# Fitting a nanobody to a bacterial SnoaL-like protein

A phenylalanine projects from one of the target's helices, at the edge of a site that also holds tryptophans, leucines and a few charged side chains. The target is a bacterial SnoaL-like domain-containing protein, and the binder is a nanobody. Every structure and outcome here is computed by a model, and none is measured.

Target sequence: MSAAETRRAMERWYDDMWSKKAFELVPEIAGPVYTRHEPNGTRAITAEEYRDQLLQFGPNLDVQELTYRLVVEDDMVTAIGRWKLNGAVQHWVQAFRVQNGKLVETWLSGIASDCEW

Starting nanobody: QVQLVESGGGLVQAGGSLRLSCAASRSMSAFYIVGWYRQAPGKQRELVADITDKGSTNYADSVKGRFTIARDNAKNTAYLQMNSLKPEDTAVYYCNAKFYAVTIISLWGQGTQVTVSS

The two are predicted to dock like this:
């Protein structure tokens, strides 16, 4: 799988899905299972379940100023990102595994809130 | 839109008890942590207690031994049992729930007043 295909999947994820809150796109970009490694544990969730969670919370979310850089190696991509969520600036690092052009796994992480990148 | 609605606040005599409830309009199982914060007039909002989806609890030192937090995912509700109440517990109590998306996302309730008379 090419780095260009991986970059396009991540660009759809951030530029279309997150920046526009187009959560209906989640099953097109991720899945069918989208495993999430979160600080409190791992959950195996379908792309449709994740879409439905984001649709529930979407009206509570004001997403602005989302920017990111991608580091891609084979089936892995790491995003180094920044957004303003509900008025608060947040910086983060998130890794993903991509298989057959879809996001199938992610690792959530963060970086210090008072840094710039 | 998900809403968190607090109930169970009110006026109580010192030494009394109250039980706060926080009802979520959607599935509470999506929240990795649910908790209670309080804000007295002229003070900053402070954590009172929280509970993870795995059942681990955390309490502010000022309430340990007096307050107990619980969550019931089947009923989409979290509870704060407040015993041995003191006038300094007087505050607006806010439910907070967090889930992971890209970062941690917080949702807040509207608050419920607790007033403890001496």
């Amino acid at each position: 799988m090419s780095a260009a295909e991986t970059r396009r999947a991540m660009e759809r994820w951030y530029d279309d899905m997150w920046s526009k809150k187009a959560f209906e796109l989640v099953p097109e970009i991720a899945g069918p299972v989208y495993t999430r490694h979160e600080p409190n544990g791992t959950r195996a969730i379908t792309a449709e379940e994740y879409r439905d969670q984001l649709l529930q919370f979407g009206p509570n979310l004001d997403v602005q100023e989302l920017t990111y850089r991608l580091v891609v190696e084979d089936d892995m991509v790491t995003a180094i990102g920044r957004w303003k969520l509900n008025g608060a600036v947040q910086h983060w690092v998130q890794a993903f595994r991509v298989q057959n052009g879809k996001l199938v796994e992610t690792w959530l992480s963060g970086i210090a809130s008072d840094c710039e990148w | 839109q998900v809403q968190l609605v607090e109930s169970g606040g009110g006026l109580v005599q010192a030494g009394g008890s109250l039980r706060l409830s926080c009802a979520a309009s959607r599935s509470m199982s999506a929240f990795y942590i649910v908790g209670w914060y309080r804000q007295a007039p002229g003070k900053q909002r402070e954590l009172v207690a929280d509970i993870t989806d795995k059942g681990s609890t955390n309490y502010a030192d000022s309430v340990k031994g007096r307050f107990t937090i619980a969550r019931d995912n089947a009923k989409n509700t979290a509870y704060l049992q407040m015993n041995s109440l003191k006038p300094e517990d007087t505050a607006v109590y806010y439910c907070n729930a967090k889930f992971y998306a890209v970062t941690i996302i917080s949702l807040w309730g509207q608050g419920t007043q607790v007033t403890v008379s001496s």

Numbering runs sequentially along each chain and follows no antibody scheme. All mutations are in the binder, and the residues they are said to touch belong to the target. Each candidate is built on and compared with the template, the best design so far.

## The CDR3 loop and its surroundings

Binder Phe31 rests against target Phe57, while binder Thr103 hydrogen-bonds to Gln90 and packs against Gln90 and Trp92. Does F31M/T103E impair binding?

Prediction: Yes, binding is impaired, and the template stays. Met31 still touches Phe57 and binder Ala30 reaches Gln53, but Glu103 loses the hydrogen bond and Trp92. Those losses may be responsible, though neither mutation is tested alone.

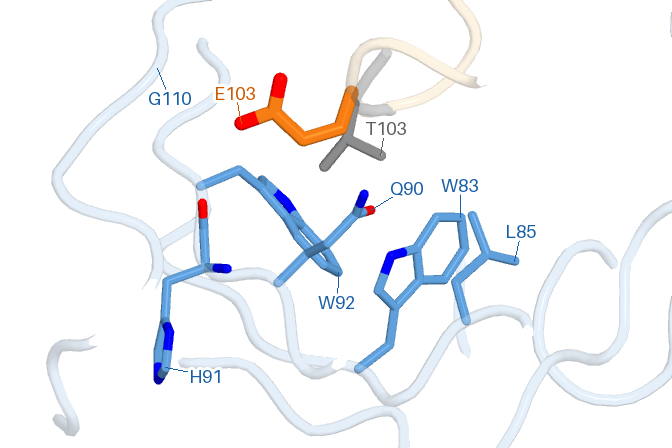
T103E near target Gln90 and Trp92, with the old side chain gray, the new one orange and target residues blue. Here and below, any dashes link polar atoms that lie close in one sampled model; some don't hold up in repeat predictions, and the text doesn't count them.

Binder Ser106 has no steady contact with the target. Would you expect S106N to destabilise the complex?

Prediction: No, stability likely stays the same. Asn106 finds no partner either, and binder Ile105 loses Leu85 at no apparent cost.

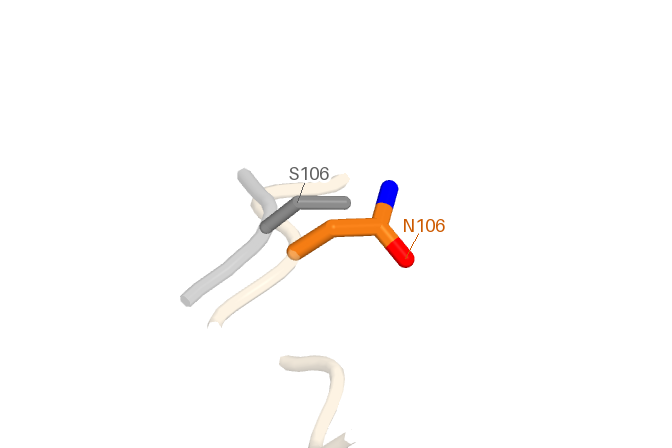
S106N, with no target residue close enough to draw.

Binder Tyr100 lies against Glu38, Pro39, Asn40 and Leu108. Does Y100F help or hurt?

Prediction: Neither. Phe100 keeps the same neighbours, suggesting that the tyrosine hydroxyl contributes little.

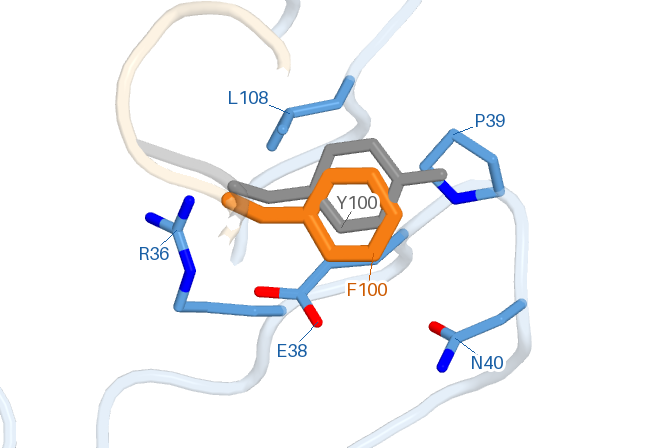
Y100F beside target Glu38, Pro39, Asn40 and Leu108.

Y100W puts a larger ring on that same surface. Would this variant bind more weakly than the template, or more strongly?

Prediction: Probably neither. Trp100 keeps Glu38, Pro39 and Leu108 but loses Asn40, so the extra bulk seems to find nothing more to grip.

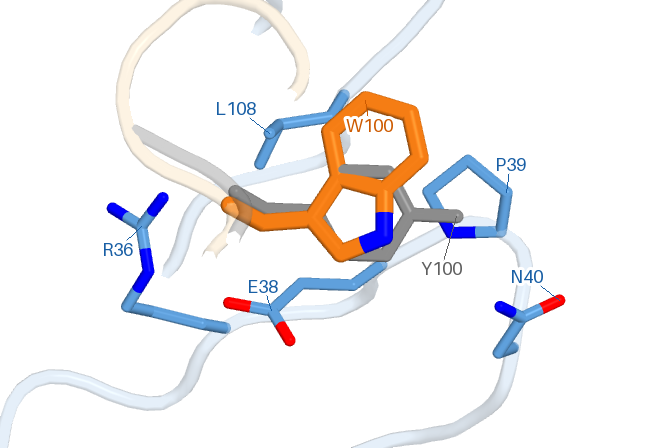
Y100W beside target Glu38, Pro39 and Leu108.

Binder Phe99 packs against Phe57. How does F99Y change affinity?

Prediction: It probably leaves it unchanged. Tyr99 preserves the aromatic contact, and its hydroxyl gains no partner. The starting design remains the template.

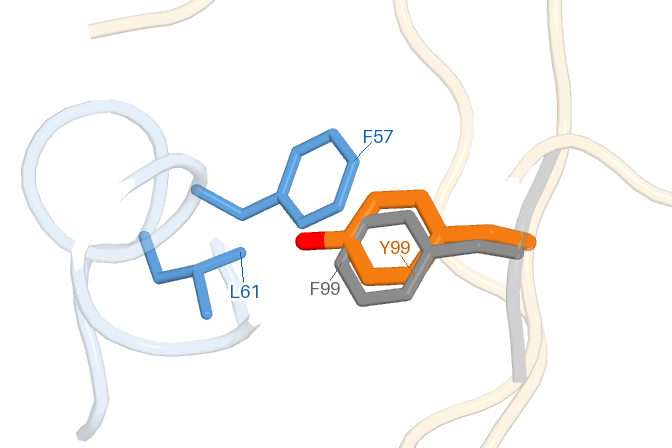
F99Y near target Phe57 and Leu61.

## The aromatic pocket and the rim at Asn40

Binder Ala30 touches Phe57, and binder Val102 sits among Trp18, Trp83 and Trp92. Does A30I/V102I impair binding?

Prediction: No, it improves binding, and this candidate becomes the template. Ile30 adds Gln53 to its contacts, while Ile102 reaches Tyr14 as well as the tryptophans. Larger nonpolar side chains plausibly fill these spaces better, but the gain belongs to the pair.

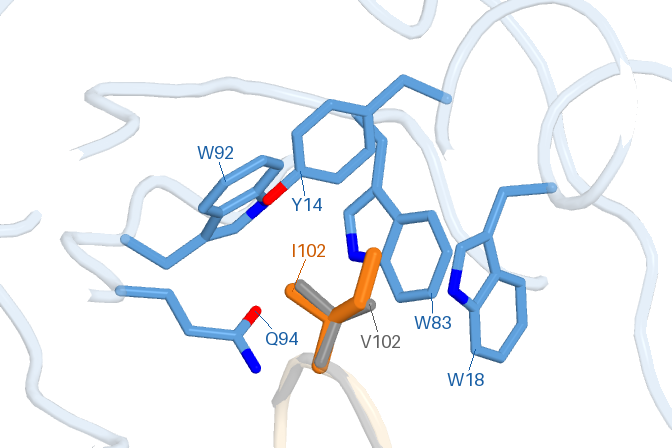
V102I among target Tyr14, Trp18, Trp83 and Trp92.

Binder Tyr32 leans on Asn40, in a target loop. Would you expect Y32L to destabilise the complex?

Prediction: No, stability is likely unchanged. Leu32 also touches Asn40, so a ring seems unnecessary here. Binder Val2 loses Gln56 and binder Tyr100 loses Asn40, without evident penalty.

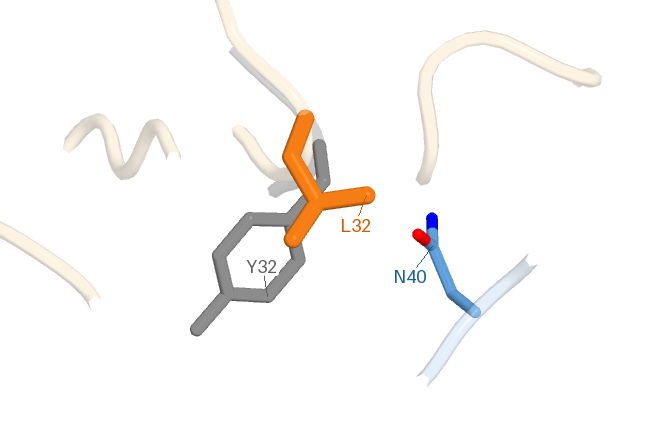
Y32L next to target Asn40.

Binder Ala101 touches Trp18, and its backbone hydrogen-bonds to Arg36. Does A101L help or hurt?

Prediction: Neither. Leu101 keeps both interactions and reaches Leu54 and Leu61, but binder Ile105 loses Leu61. The larger side chain may simply trade one hydrophobic contact for another.

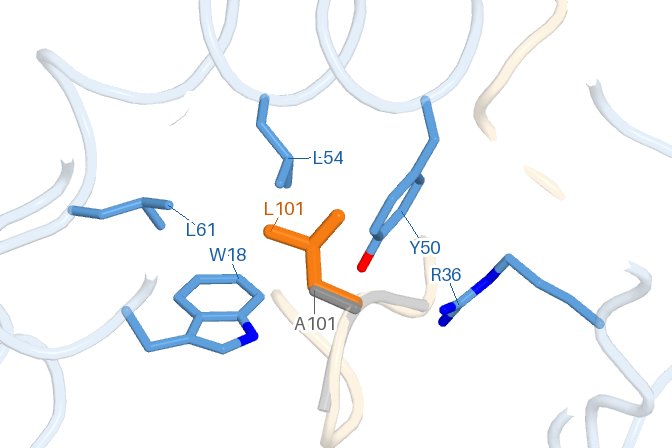
A101L among target Trp18, Arg36, Leu54 and Leu61.

Binder Lys54 hydrogen-bonds to the backbone of Asn40, and binder Ile102 contacts Tyr14 and the pocket's tryptophans. Would K54R/I102V bind more weakly than the template, or more strongly?

Prediction: Probably about equally. Arg54 keeps the hydrogen bond, and Val102 loses only Tyr14. This hints that Ile30 matters to the earlier gain, although Arg54 could be masking a loss. The template keeps Lys54 and Ile102.

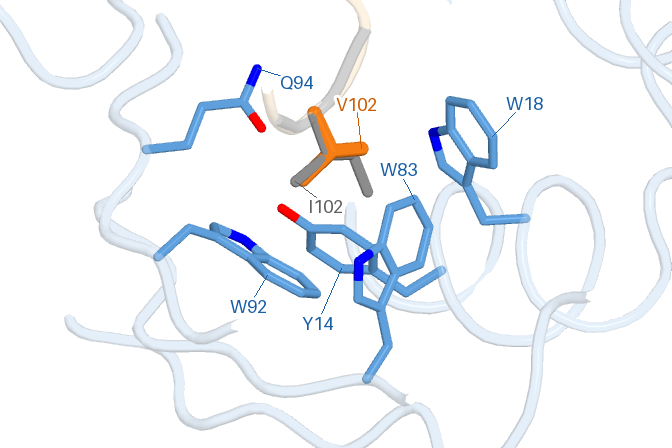
I102V among target Tyr14, Trp18, Trp83 and Trp92.

Y32D replaces the binder tyrosine against Asn40 with a short acid. How does it change affinity?

Prediction: It probably makes no difference. Asp32 forms a salt bridge with Arg43 but also lies close to the negative Glu38, so attraction and repulsion may cancel. Nearby, binder Tyr100 gains a backbone hydrogen bond to Arg36, and contacts with Gln56 are reshuffled.

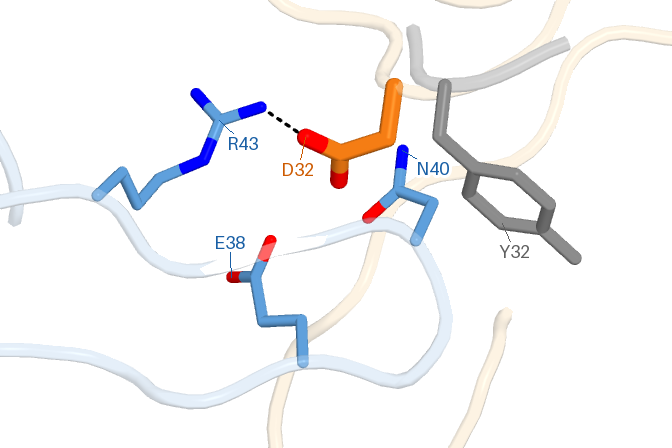
Y32D near target Glu38, Asn40 and Arg43.

## Around Trp18 and Arg36

Binder Ala101 still sits against Trp18, with its backbone bonded to Arg36. Does A101E impair binding?

Prediction: Yes, binding suffers. Glu101 forms a salt bridge with Arg36, hydrogen-bonds to Tyr50 and packs against Trp18, Tyr50 and Leu54. However, the backbone bond disappears, and binder Tyr100 loses Leu108. Since leucine is tolerated here, the likely trouble is the cost of stripping water from a charge among nonpolar neighbours.

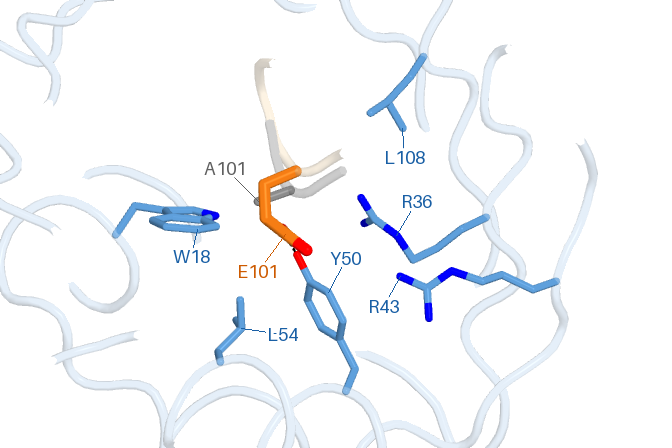
A101E among target Trp18, Arg36, Tyr50 and Leu54.

Binder Tyr100 covers Glu38, Pro39, Asn40 and Leu108. Would you expect Y100F to destabilise the complex now that the template carries A30I/V102I?

Prediction: No, stability again looks unchanged. The contacts persist, and the hydroxyl seems dispensable in this background too.

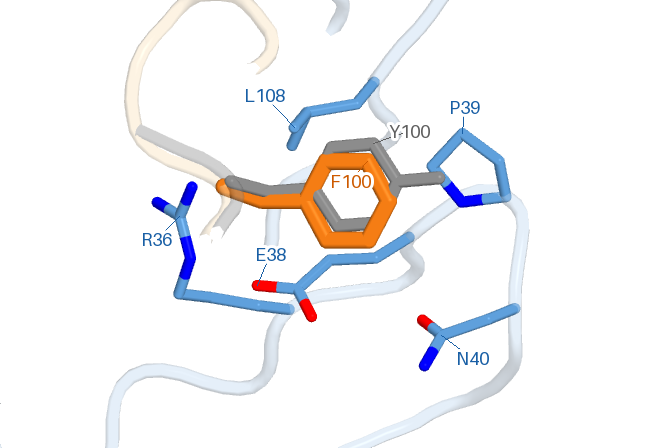
Y100F against target Glu38, Pro39, Asn40 and Leu108.

Binder Ile102 nestles among Tyr14, Trp18, Trp83 and Trp92. Does I102R help or hurt?

Prediction: It hurts badly, and the template stays. Arg102 keeps the tryptophans and hydrogen-bonds to Gln94, and binder Tyr100 gains a backbone bond to Arg43. But Tyr14 is lost, and binder Thr103 slips off Trp92. A pocket that accepts valine and isoleucine probably cannot accommodate a long, charged side chain with no acid to pair with.

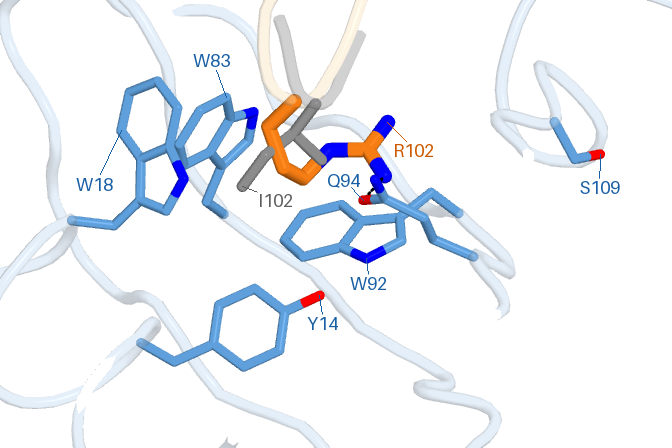
I102R among target Tyr14, Trp18, Trp83, Trp92 and Gln94.

## The Phe57 face and the charged strands

Binder Ile105 packs against Leu61. Would I105V bind more weakly than the template, or more strongly?

Prediction: More strongly, most likely, so it becomes the template. Though smaller, Val105 touches Phe57 and Leu85 as well as Leu61. Binder Gln1 gains a hydrogen bond to the Pro59 backbone and binder Ile30 reaches Gln56, while binder Leu107 loses Asn60. Removing a methyl group may let the loop settle more snugly.

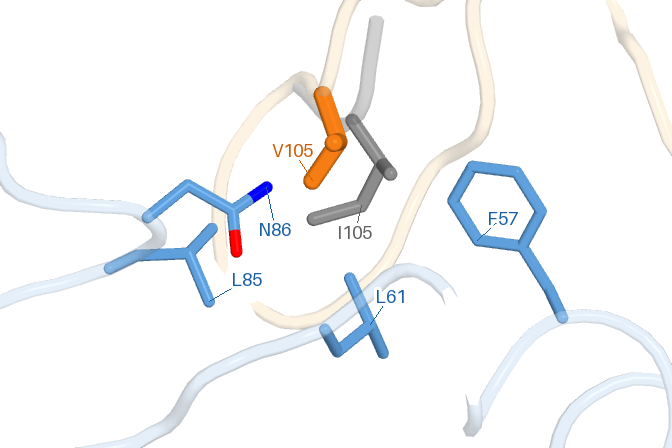
I105V near target Phe57, Leu61 and Leu85.

Binder Ile104 only grazes Gln90. How does I104T change affinity?

Prediction: It probably stays where it is. Thr104 is just as distant, which likely explains why its polarity matters little.

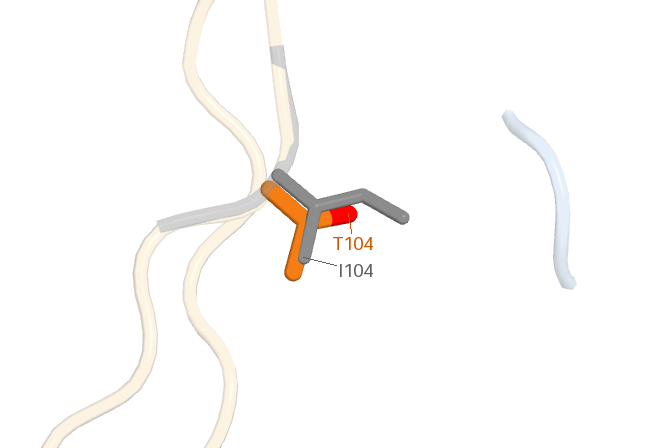
I104T, with no target residue near enough to show.

Binder Ile33 brushes Asn40, while binder Ala101 holds its Trp18 contact and backbone bond to Arg36. Does I33L/A101D impair binding?

Prediction: Yes, it weakens binding. Leu33 makes no steady contact. Asp101 keeps alanine's interactions and adds a salt bridge with Arg36 and a hydrogen bond to Tyr50. Elsewhere, the binder gains hydrogen bonds to Asn40 but loses the one to Pro59. The result echoes A101E and suggests that a buried acid is costly, although I33L may contribute.

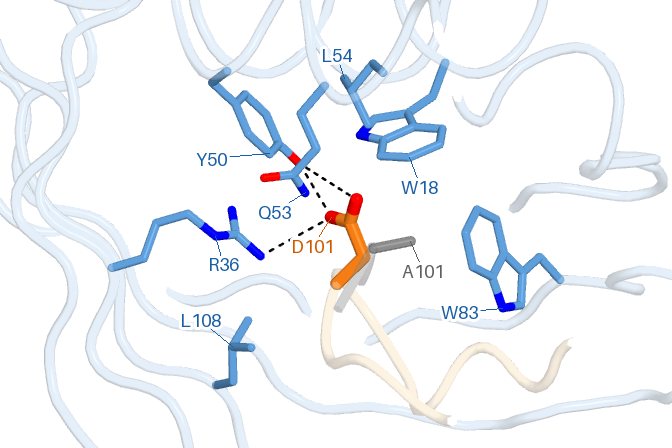
A101D among target Trp18, Arg36, Tyr50 and Leu54.

Binder Arg26 touches Gln56, and binder Phe99 now spans Gln53, Leu54 and Phe57. Would you expect R26W/F99I to destabilise the complex?

Prediction: Yes, the complex is likely destabilised, and the template stays. Trp26 adds Gln53 and binder Thr103 gains a hydrogen bond to Trp83, but Ile99 retains only Phe57, and binder Gln1 loses its bond to Pro59. A broad ring may cover this helix better than isoleucine does, though the two mutations cannot be separated.

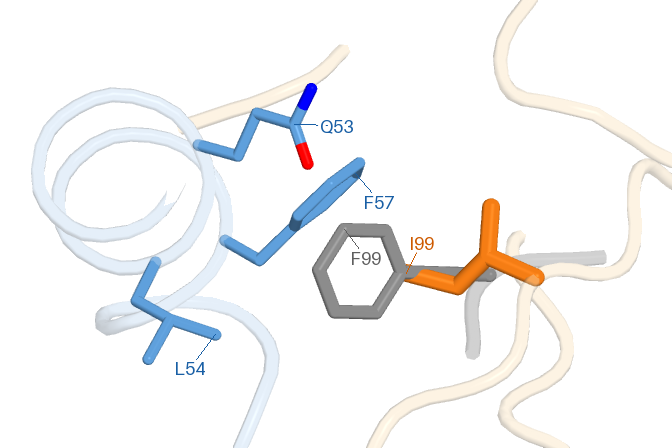
F99I beside target Gln53, Leu54 and Phe57.

In this template, binder Tyr100 rests on Glu38, Pro39 and Leu108. Does Y100E help or hurt?

Prediction: It helps, and the mutation is kept. Glu100 gives up the ring's packing, forms salt bridges with Arg36 and Arg43, and hydrogen-bonds to Tyr50 through its backbone. Binder Asp53 also pairs with Arg43, binder Ala101 reaches Trp83, and binder Ile104 meets Glu38. The arginines appear to outweigh repulsion from nearby Glu38, offering an attraction that none of the neutral rings could supply.

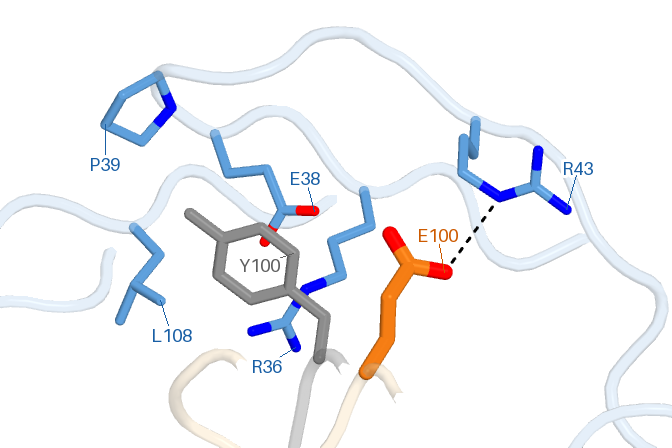
Y100E near target Arg36, Glu38 and Arg43.

## The whole interface

The best design carries A30I/Y100E/V102I/I105V. It is predicted to bind far better than the starting nanobody, and its modelled interface is a confident one.

Best design: QVQLVESGGGLVQAGGSLRLSCAASRSMSIFYIVGWYRQAPGKQRELVADITDKGSTNYADSVKGRFTIARDNAKNTAYLQMNSLKPEDTAVYYCNAKFEAITIVSLWGQGTQVTVSS

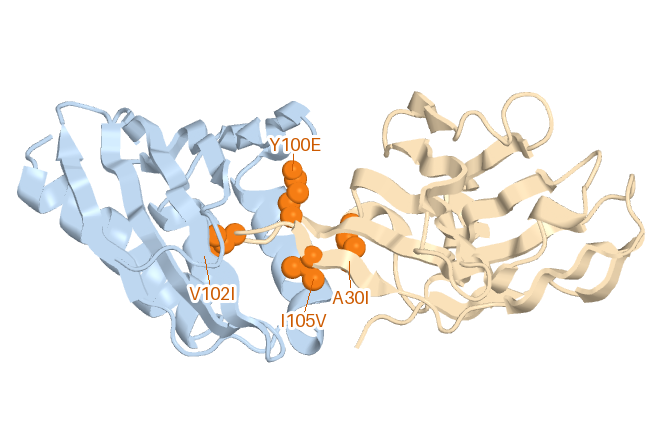
The final complex, with the target pale blue, the binder pale orange and side chains that differ from the start as orange spheres.

The predictions favor an interface carried mainly by CDR3. Binder position 102 needs a branched nonpolar side chain, isoleucine or valine, for the target's tryptophan pocket. Position 101 suits an uncharged residue beside target Trp18, with its backbone bonded to Arg36. Threonine at binder position 103 links target Gln90 and Trp92.

Around target Phe57, the models favor nonpolar cover from binder Ile30, Phe31, a ring at 99 and a compact valine at 105. Binder positions 32, 104 and 106 tolerate the changes tried.

Charge has to be placed precisely. An acid is favored at binder position 100, where it reaches both target Arg36 and Arg43. The predictions advise against an acid at neighbouring 101, even with a salt bridge, and most strongly against arginine at 102.